Reshaping a nanobody against a Pseudomonas DUF2513 protein

The starting design was a nanobody of 120 residues that sat against a largely helical patch on a DUF2513 domain-containing protein from Pseudomonas, using all three CDR loops and a little of its framework. Structures and binding outcomes alike are in silico predictions from a model, not measurements.

Target sequence: MVRDKNFAKSILQFVEMHDQSRGVNTDMAKLALINYPAMGDSFNYHLDLLVGGGYLRREFTADHAQSFLLLTWTGHDLLETL

Starting nanobody: QVQLQESGGGSVQAGGSLRLSCVASGSILRTLYMDWYRQAPGKQRELVAGINIVDYTIYGDFVKGRFTISRDNAKNTVYLQMDSLKPEDTAVYYCAARVLISGDRVEDYWGHGTQVTVSS

Computed backbone of the complex, before any changes:
């Protein structure tokens, strides 16, 4: 997998634009950003990079059935440079 | 119910340009992404271009900068500007969309297609 800064930006932008009190549902972000099946692996790859880098925080429900994405301070800073 | 209607197809000489439009209508809370596909006789349908809700774009390798996808959120419309057209671009062009109907209900729709013919 190769890092695509423009796709990473689209994930950050979606989270910023659709953030609600609990963050953005991860499954909804996938549905909104994946135009065709091959992008599913690219979404997971970029999400892992953004969460691991501290640009997004991922919060799971107690049963781990769903998760929510929250844009961090450094995630906002990164989005401004992209 | 949601409908996708393509327009702007037609015949053009090689080197010419066309602009395709696709309008999504019906009970739509939000359009998540819209794509253009094409299919020539005897060939598989292939992705031409796509644009998502935050304007991230993708293009098929064969496009090589000749086509540009854009959208007008106020009109639920996506456009495909096709420049430097070649006879190999002759195909039926289909609009496809993923839309949010209500709450968490997401559905995929396809248009009926518009013919593009490029003569040498």
């Amino acid at each position: 997998m190769v890092r695509d800064k423009n796709f990473a930006k689209s994930i950050l932008q979606f989270v910023e634009m659709h953030d609600q009190s609990r963050g953005v549902n991860t499954d909804m972000a996938k549905l909104a950003l994946i135009n065709y099946p091959a992008m599913g692996d690219s979404f997971n790859y970029h999400l892992d990079l953004l969460v691991g880098g501290g640009y997004l925080r991922r919060e799971f429900t107690a049963d781990h059935a769903q998760s929510f994405l929250l844009l961090t301070w450094t995630g906002h800073d990164l989005l401004e440079t992209l | 119910q949601v409908q996708l209607q393509e327009s702007g197809g037609g015949s053009v000489q090689a080197g010419g340009s066309l602009r395709l439009s696709c309008v999504a209508s019906g009970s739509i809370l939000r359009t998540l992404y819209m794509d253009w596909y094409r299919q020539a006789p005897g060939k598989q349908r292939e992705l031409v271009a796509g644009i998502n809700i935050v304007d991230y774009t993708i293009y098929g390798d064969f496009v090589k900068g000749r086509f540009t996808i854009s959208r007008d959120n106020a009109k639920n419309t996506v456009y495909l500007q096709m420049d430097s057209l070649k006879p190999e671009d002759t195909a039926v062009y289909y609009c496809a969309a993923r839309v949010l109907i209500s709450g968490d209900r997401v559905e995929d729709y396809w248009g009926h297609g518009t013919q593009v013919t490029v003569s040498s």

Residues are numbered sequentially along each chain, not by an antibody convention, and belong to the nanobody unless marked as the target's. CDR1 reached target H18 and A32 and the target loop at I34 and N35. CDR2 lay along the target helix bearing N6, F7, S10, Q13 and F14 and extended to target Y36 and M39. CDR3 rested on target M28 and L31, and framework L47 on target Y36. Each trial altered the current lead, the best design up to that point, and was compared with it.

The first trial combined D35→E in CDR1 with N52→Q and Y56→F in CDR2. D35 had hydrogen-bonded to target N35, and N52 had grazed target S10, A32, L33 and N35. Y56 had hydrogen-bonded to target D4 and packed against target N6, F7 and M39. Predicted affinity decreased, and the variant had no reliable pose. Lengthening two polar side chains may have misplaced their tips, while phenylalanine lacks the hydroxyl that could bond to target D4.

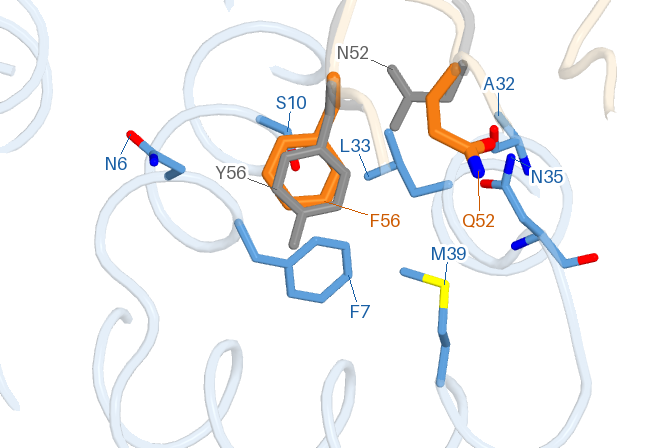
Y56→F and N52→Q laid onto the earlier pose near target N6, F7, L33 and N35, with old side chains gray, new ones orange and target residues blue. Each close-up shows one of several predicted models, with close polar atoms joined by dashes; some don't hold up in repeat predictions, and the text doesn't count them.

The second trial made R30→K in CDR1 and I51→L and I58→L in CDR2. R30 had hydrogen-bonded to target H18, I51 had brushed target N35, and I58 had lain against target N35, Y36 and M39. The set was predicted to be harmless but no improvement, so the lead stayed. K30 kept the hydrogen bond, L51 remained peripheral, and L58 still covered target Y36 and M39, though not N35. Similar chemistry apparently preserved what mattered.

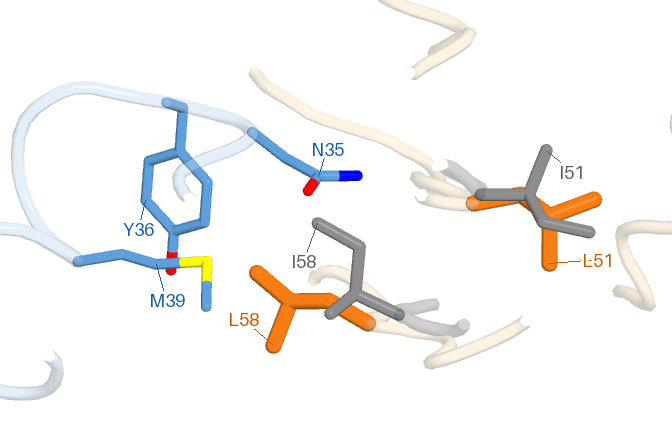
I58→L and I51→L beside target N35, Y36 and M39.

In the third trial, R30→N shortened the partner of target H18, and N52→I changed the residue skimming target A32, L33 and N35. Predicted affinity was lower, with no dependable placement on the target. Asparagine may have fallen short of the histidine, or branched, nonpolar isoleucine may have fitted badly beside the target's backbone.

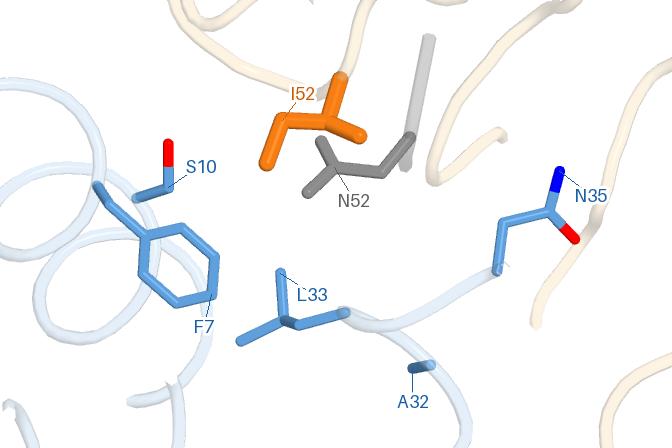
N52→I near target F7, S10, A32, L33 and N35.

The fourth trial paired D35→I, at the hydrogen bond to target N35, with R98→K in CDR3, where arginine had packed against target L31. This was predicted to be harmful and left the pose uncertain. An isoleucine side chain cannot hydrogen-bond, and lysine keeps arginine's charge without its broad guanidinium group, so either could have contributed.

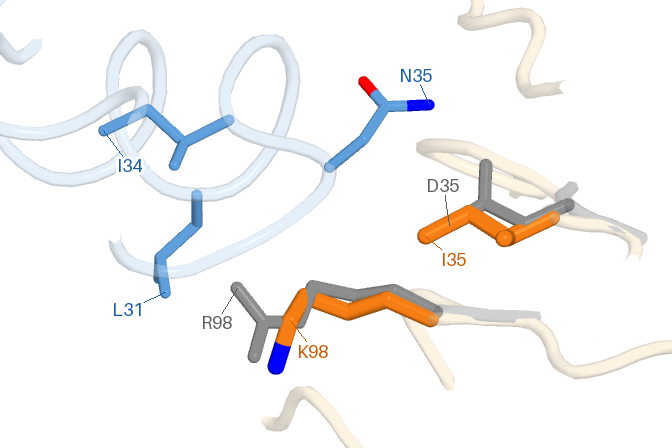
D35→I and R98→K laid onto the earlier pose near target L31, I34 and N35.

Y56→H and I58→W made up the fifth trial. The old residues had together spanned target D4, N6, F7, N35, Y36 and M39. The result was a predicted loss, without a trustworthy pose. Histidine offers less reach and less nonpolar surface than tyrosine, and tryptophan may have been too bulky for the space isoleucine had filled.

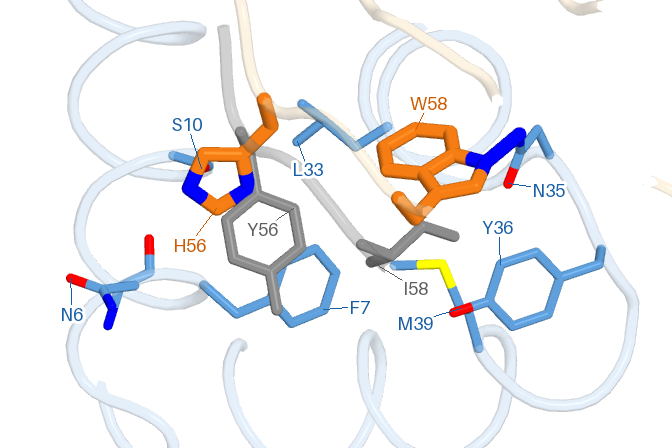
Y56→H and I58→W near target N6, F7, Y36 and M39.

The sixth trial introduced V54→Y in CDR2 and D104→F in CDR3. V54 had sat against target S10 and Q13, while D104 had only grazed target M28. Predicted affinity fell, and no convincing complex emerged. A large ring in place of valine might have crowded the target helix, although the phenylalanine could also have disturbed CDR3.

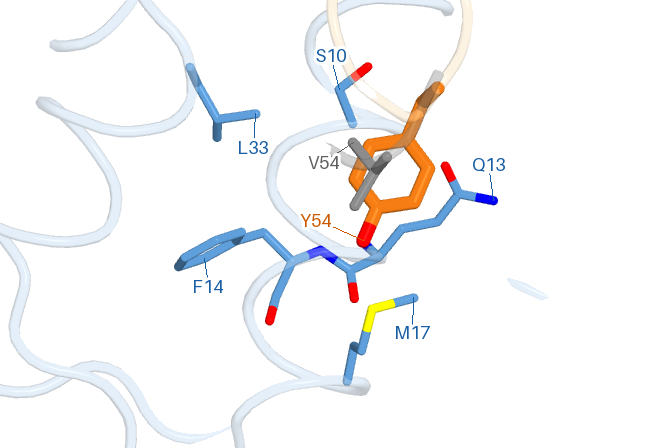
V54→Y beside target S10, Q13, F14 and M17.

The seventh trial joined Y33→F in CDR1 to I58→L and R98→V. Y33 had packed against target I34 and N35, I58 against target N35, Y36 and M39, and R98 against target L31. The combination was predicted to be harmful, and its pose was unresolved. Since L58 had been tolerated in the second trial, the shortening at 98 or the missing hydroxyl at 33 was the likelier cause.

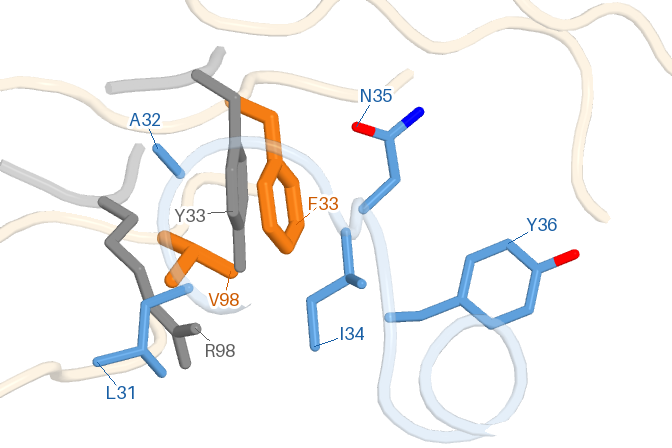
Y33→F and R98→V near target L31, I34 and N35.

The eighth trial tested D35→I with Y56→M, replacing the hydrogen-bond partners of target N35 and D4. Predicted affinity decreased, and the nanobody could not be placed with confidence. Both new side chains were nonpolar, and flexible methionine was probably a poor substitute for a flat ring against target F7.

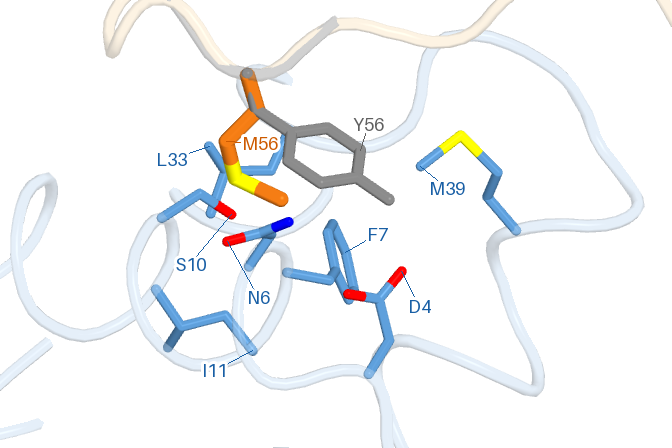
Y56→M laid onto the earlier pose near target D4, N6, F7 and M39.

In the ninth trial, Y56→G and I58→E changed the CDR2 residues that had covered target F7, Y36 and M39. A predicted loss followed, with no settled pose. Glycine removed a side chain entirely and glutamate brought charge to a mostly hydrophobic surface, both plausible costs.

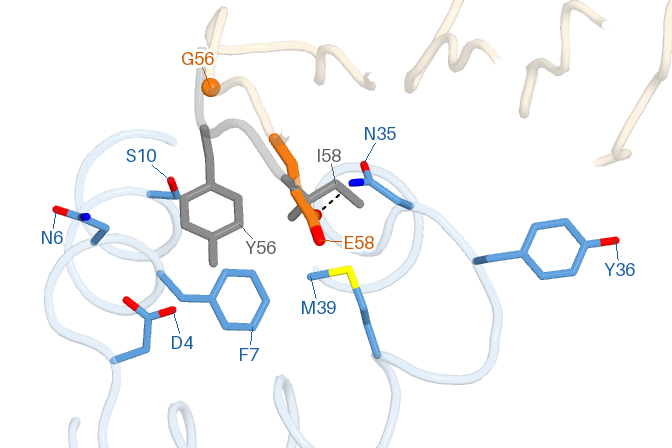
Y56→G and I58→E near target D4, F7, Y36 and M39.

The tenth trial made Y33→K and D35→N, where tyrosine had packed against target I34 and N35 and aspartate had bonded to the latter. Predicted affinity was lower and the pose unreliable. Lysine may have suited target I34 poorly. Asparagine can still hydrogen-bond, but the pairing left open whether it could stand in for aspartate.

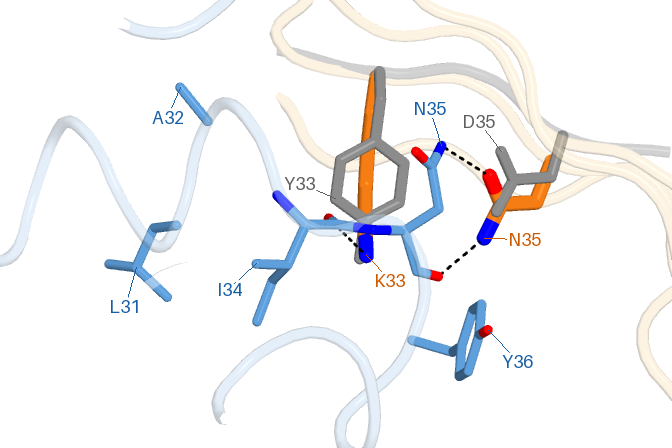
Y33→K and D35→N near target A32, I34 and N35.

The eleventh trial combined L32→W and Y33→P in CDR1 with D104→G. L32 had touched target A32, Y33 had packed against target I34 and N35, and D104 had lain at the edge of target M28. Predicted affinity increased greatly, and this variant became the current lead. W32 spread across target M28, L31 and A32, P33 fitted against target A32, I34 and N35, and G104 stayed marginal. In CDR2, the I51 backbone gained a hydrogen bond to target N35, while N52 packed against target L33 and bonded to its backbone. The broad indole probably covered more hydrophobic surface while compact proline let the neighboring loop settle closer, though no single replacement could be credited.

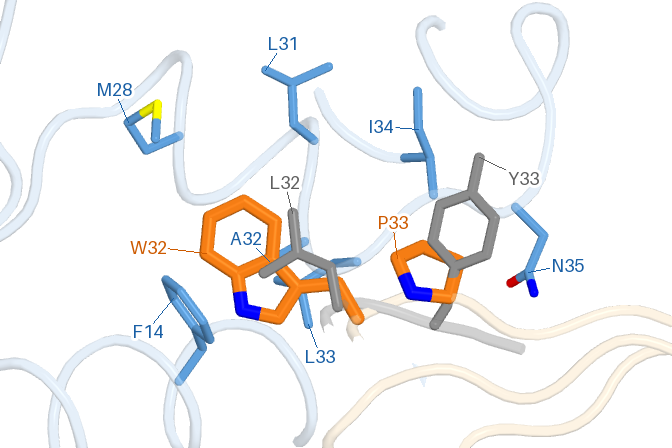
Y33→P and L32→W near target M28, L31, A32, I34 and N35.

The twelfth trial applied W32→I and I51→S to this lead. W32 had covered target M28, L31 and A32, and I51 had bonded to target N35 through its backbone. The predicted loss was large, and no credible pose remained. Isoleucine probably could not span the same patch. Serine retains the backbone groups but might have supported CDR2 less well.

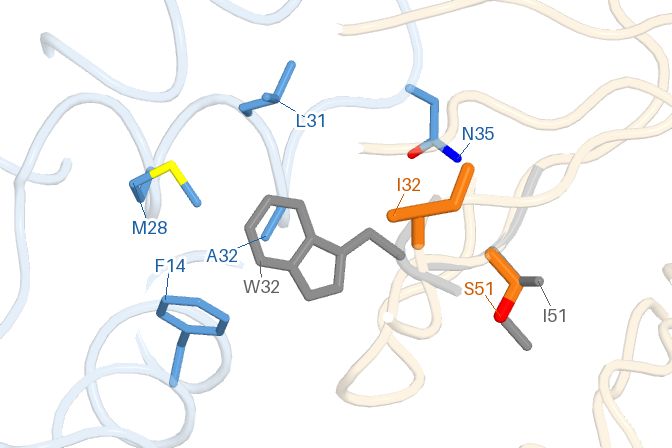
W32→I and I51→S near target M28, L31, A32 and N35.

The thirteenth trial made R30→E in CDR1 and S102→L in CDR3, neither old residue having a steady target contact in the current lead. The pair was predicted to be helpful, and both replacements were carried forward. E30 packed against target H18 and hydrogen-bonded to it, while L102 made no lasting contact. A carboxylate is a good acceptor for a histidine NH, making E30 the more evident explanation, although it was not tested alone.

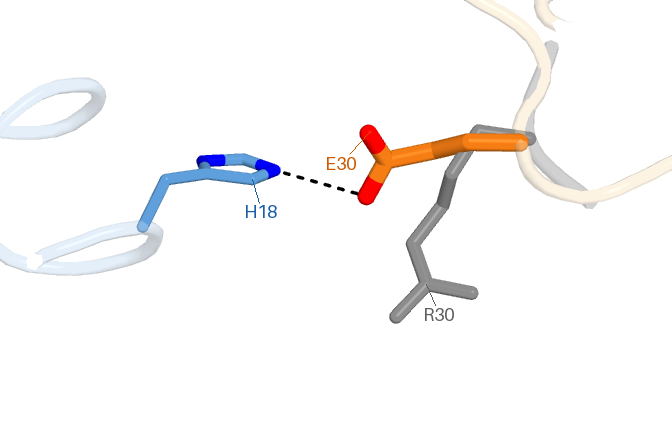
R30→E beside target H18.

D35→Y and R98→S formed the fourteenth trial. D35 had bonded to target N35, and R98, besides packing against target L31, by now hydrogen-bonded to the backbone of target L31 and I34. Predicted affinity was far lower, with no well-defined pose. Serine was presumably too short to reach those backbone groups, and tyrosine may have crowded target N35.

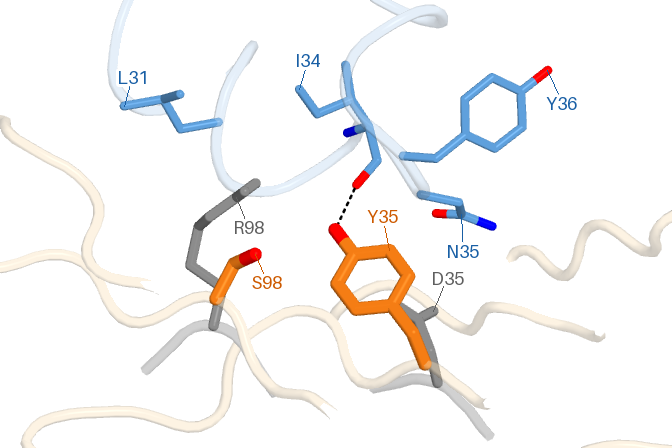
D35→Y and R98→S near target L31, I34, N35 and Y36.

The fifteenth trial introduced W32→Y and N52→Y. W32 had lain over target M28, L31 and A32, and N52 had bonded to the backbone of target L33. Predicted affinity dropped sharply, and the docking became uncertain. Tyrosine offered less surface than tryptophan at 32 and probably too much bulk at 52, where the longer glutamine and nonpolar isoleucine had also accompanied predicted losses.

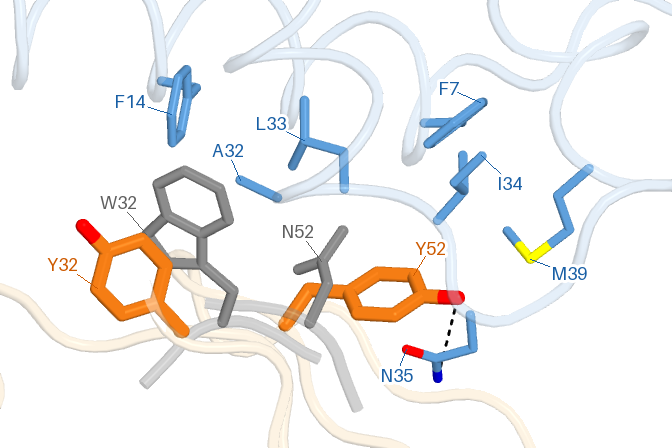
N52→Y and W32→Y near target F14, A32, L33 and N35.

The sixteenth trial made L29→R in CDR1 and T57→P in CDR2, at positions without steady target contacts. Predicted affinity was higher, and the variant took over as the current lead. Neither new residue engaged the target consistently, and Y56 lost its packing against target M39, so the contacts did not explain the result. Proline may have steadied CDR2, but that is conjecture.

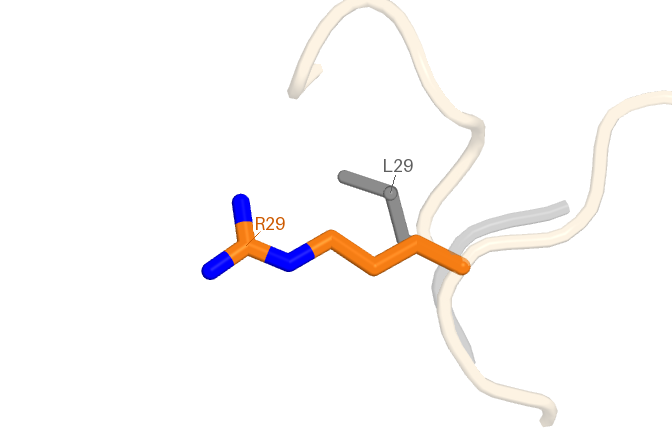
L29→R, with no target residue close enough to be drawn.

The seventeenth trial paired W32→I with I53→W in CDR2. W32 had covered target M28, L31 and A32, and I53 had packed against target F14. This was predicted to be very harmful and yielded no reliable pose. The recurrence of W32→I in a large predicted loss suggested that the indole mattered, though tryptophan at 53 may also have crowded the target helix.

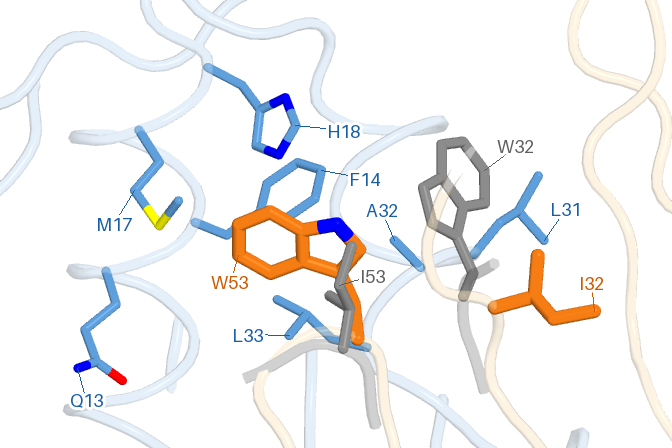
I53→W and W32→I near target F14, M17, L31 and A32.

In the eighteenth trial, W32→L and P33→I changed the CDR1 pair that had spanned target M28, L31, A32, I34 and N35. Predicted affinity decreased. L32 reached only target A32, and I33 packed against target A32, L33 and N35 but not I34. I53 gained packing and a backbone-to-backbone hydrogen bond with target A32, and V106 in CDR3 picked up target L31. These additions apparently did not make up for the fit of tryptophan and proline, even though G104 was retained.

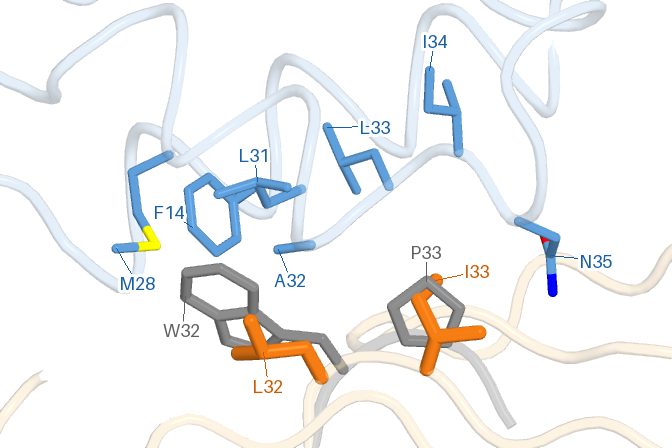
P33→I and W32→L near target M28, L31, A32, L33, I34 and N35.

The nineteenth trial combined D35→S with Y56→F. D35 had packed against and bonded to target N35, while Y56 had bonded to target D4 and packed against target D4, N6 and F7. The outcome was a predicted loss. S35 kept a hydrogen bond to target N35, and the M34 backbone added one, but the packing at 35 disappeared. F56 kept its packing without the bond to target D4, and R98 lost its bond to the backbone of target I34. Both aspartate and the tyrosine hydroxyl may have helped hold this network together.

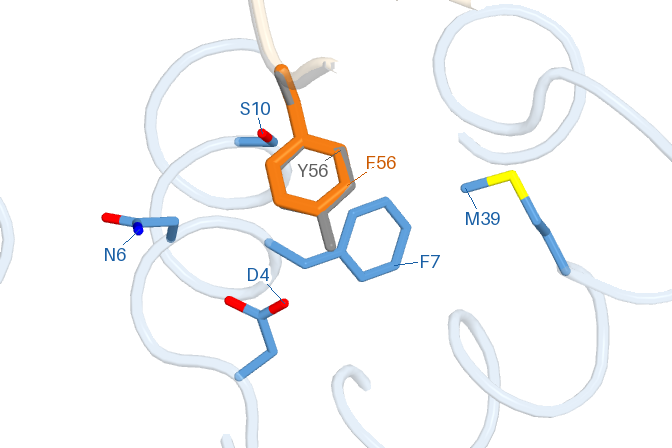
Y56→F near target D4, N6 and F7.

The best design overall was the lead from the sixteenth trial, carrying L29→R, R30→E, L32→W, Y33→P, T57→P, S102→L and D104→G. Its interface was modelled with confidence, and its predicted affinity was far higher than that of the starting design.

Final nanobody: QVQLQESGGGSVQAGGSLRLSCVASGSIRETWPMDWYRQAPGKQRELVAGINIVDYPIYGDFVKGRFTISRDNAKNTVYLQMDSLKPEDTAVYYCAARVLILGGRVEDYWGHGTQVTVSS

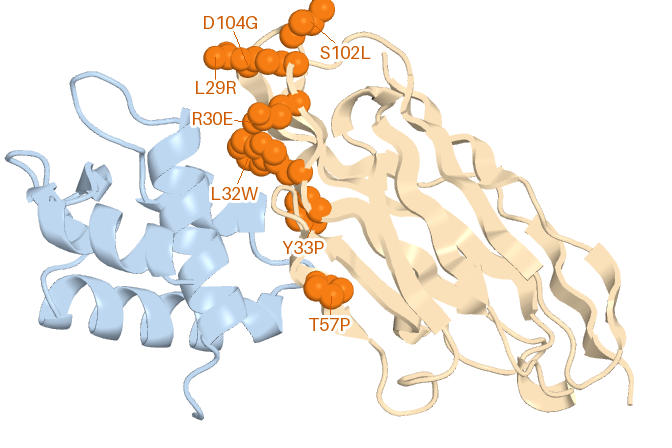
The whole final complex, with the target pale blue, the nanobody pale orange and side chains that differ from the start shown as orange spheres.

Against this target, the predictions favor a broad aromatic side chain, tryptophan, at nanobody position 32 over target M28, L31 and A32, with compact proline at 33 against target A32, I34 and N35. They favor well-matched polar partners around this pair: E30 for target H18, D35 for target N35, N52 for the backbone of target L33, and R98 for the backbone of target L31 and I34. At 56 they favor tyrosine, whose ring meets target N6 and F7 and whose hydroxyl can reach target D4. Modest aliphatic residues complete the surface, with I53 on target F14, V54 on target S10 and Q13, I58 or leucine on target Y36 and M39, L47 on target Y36, and V106 on target M28.

The predictions argue against shrinking 32, placing bulky rings at 52, 53, 54 or 58, putting charge at 58, or giving up D35, Y56 or R98. Because every replacement was tested alongside others, these preferences are inferences from combinations.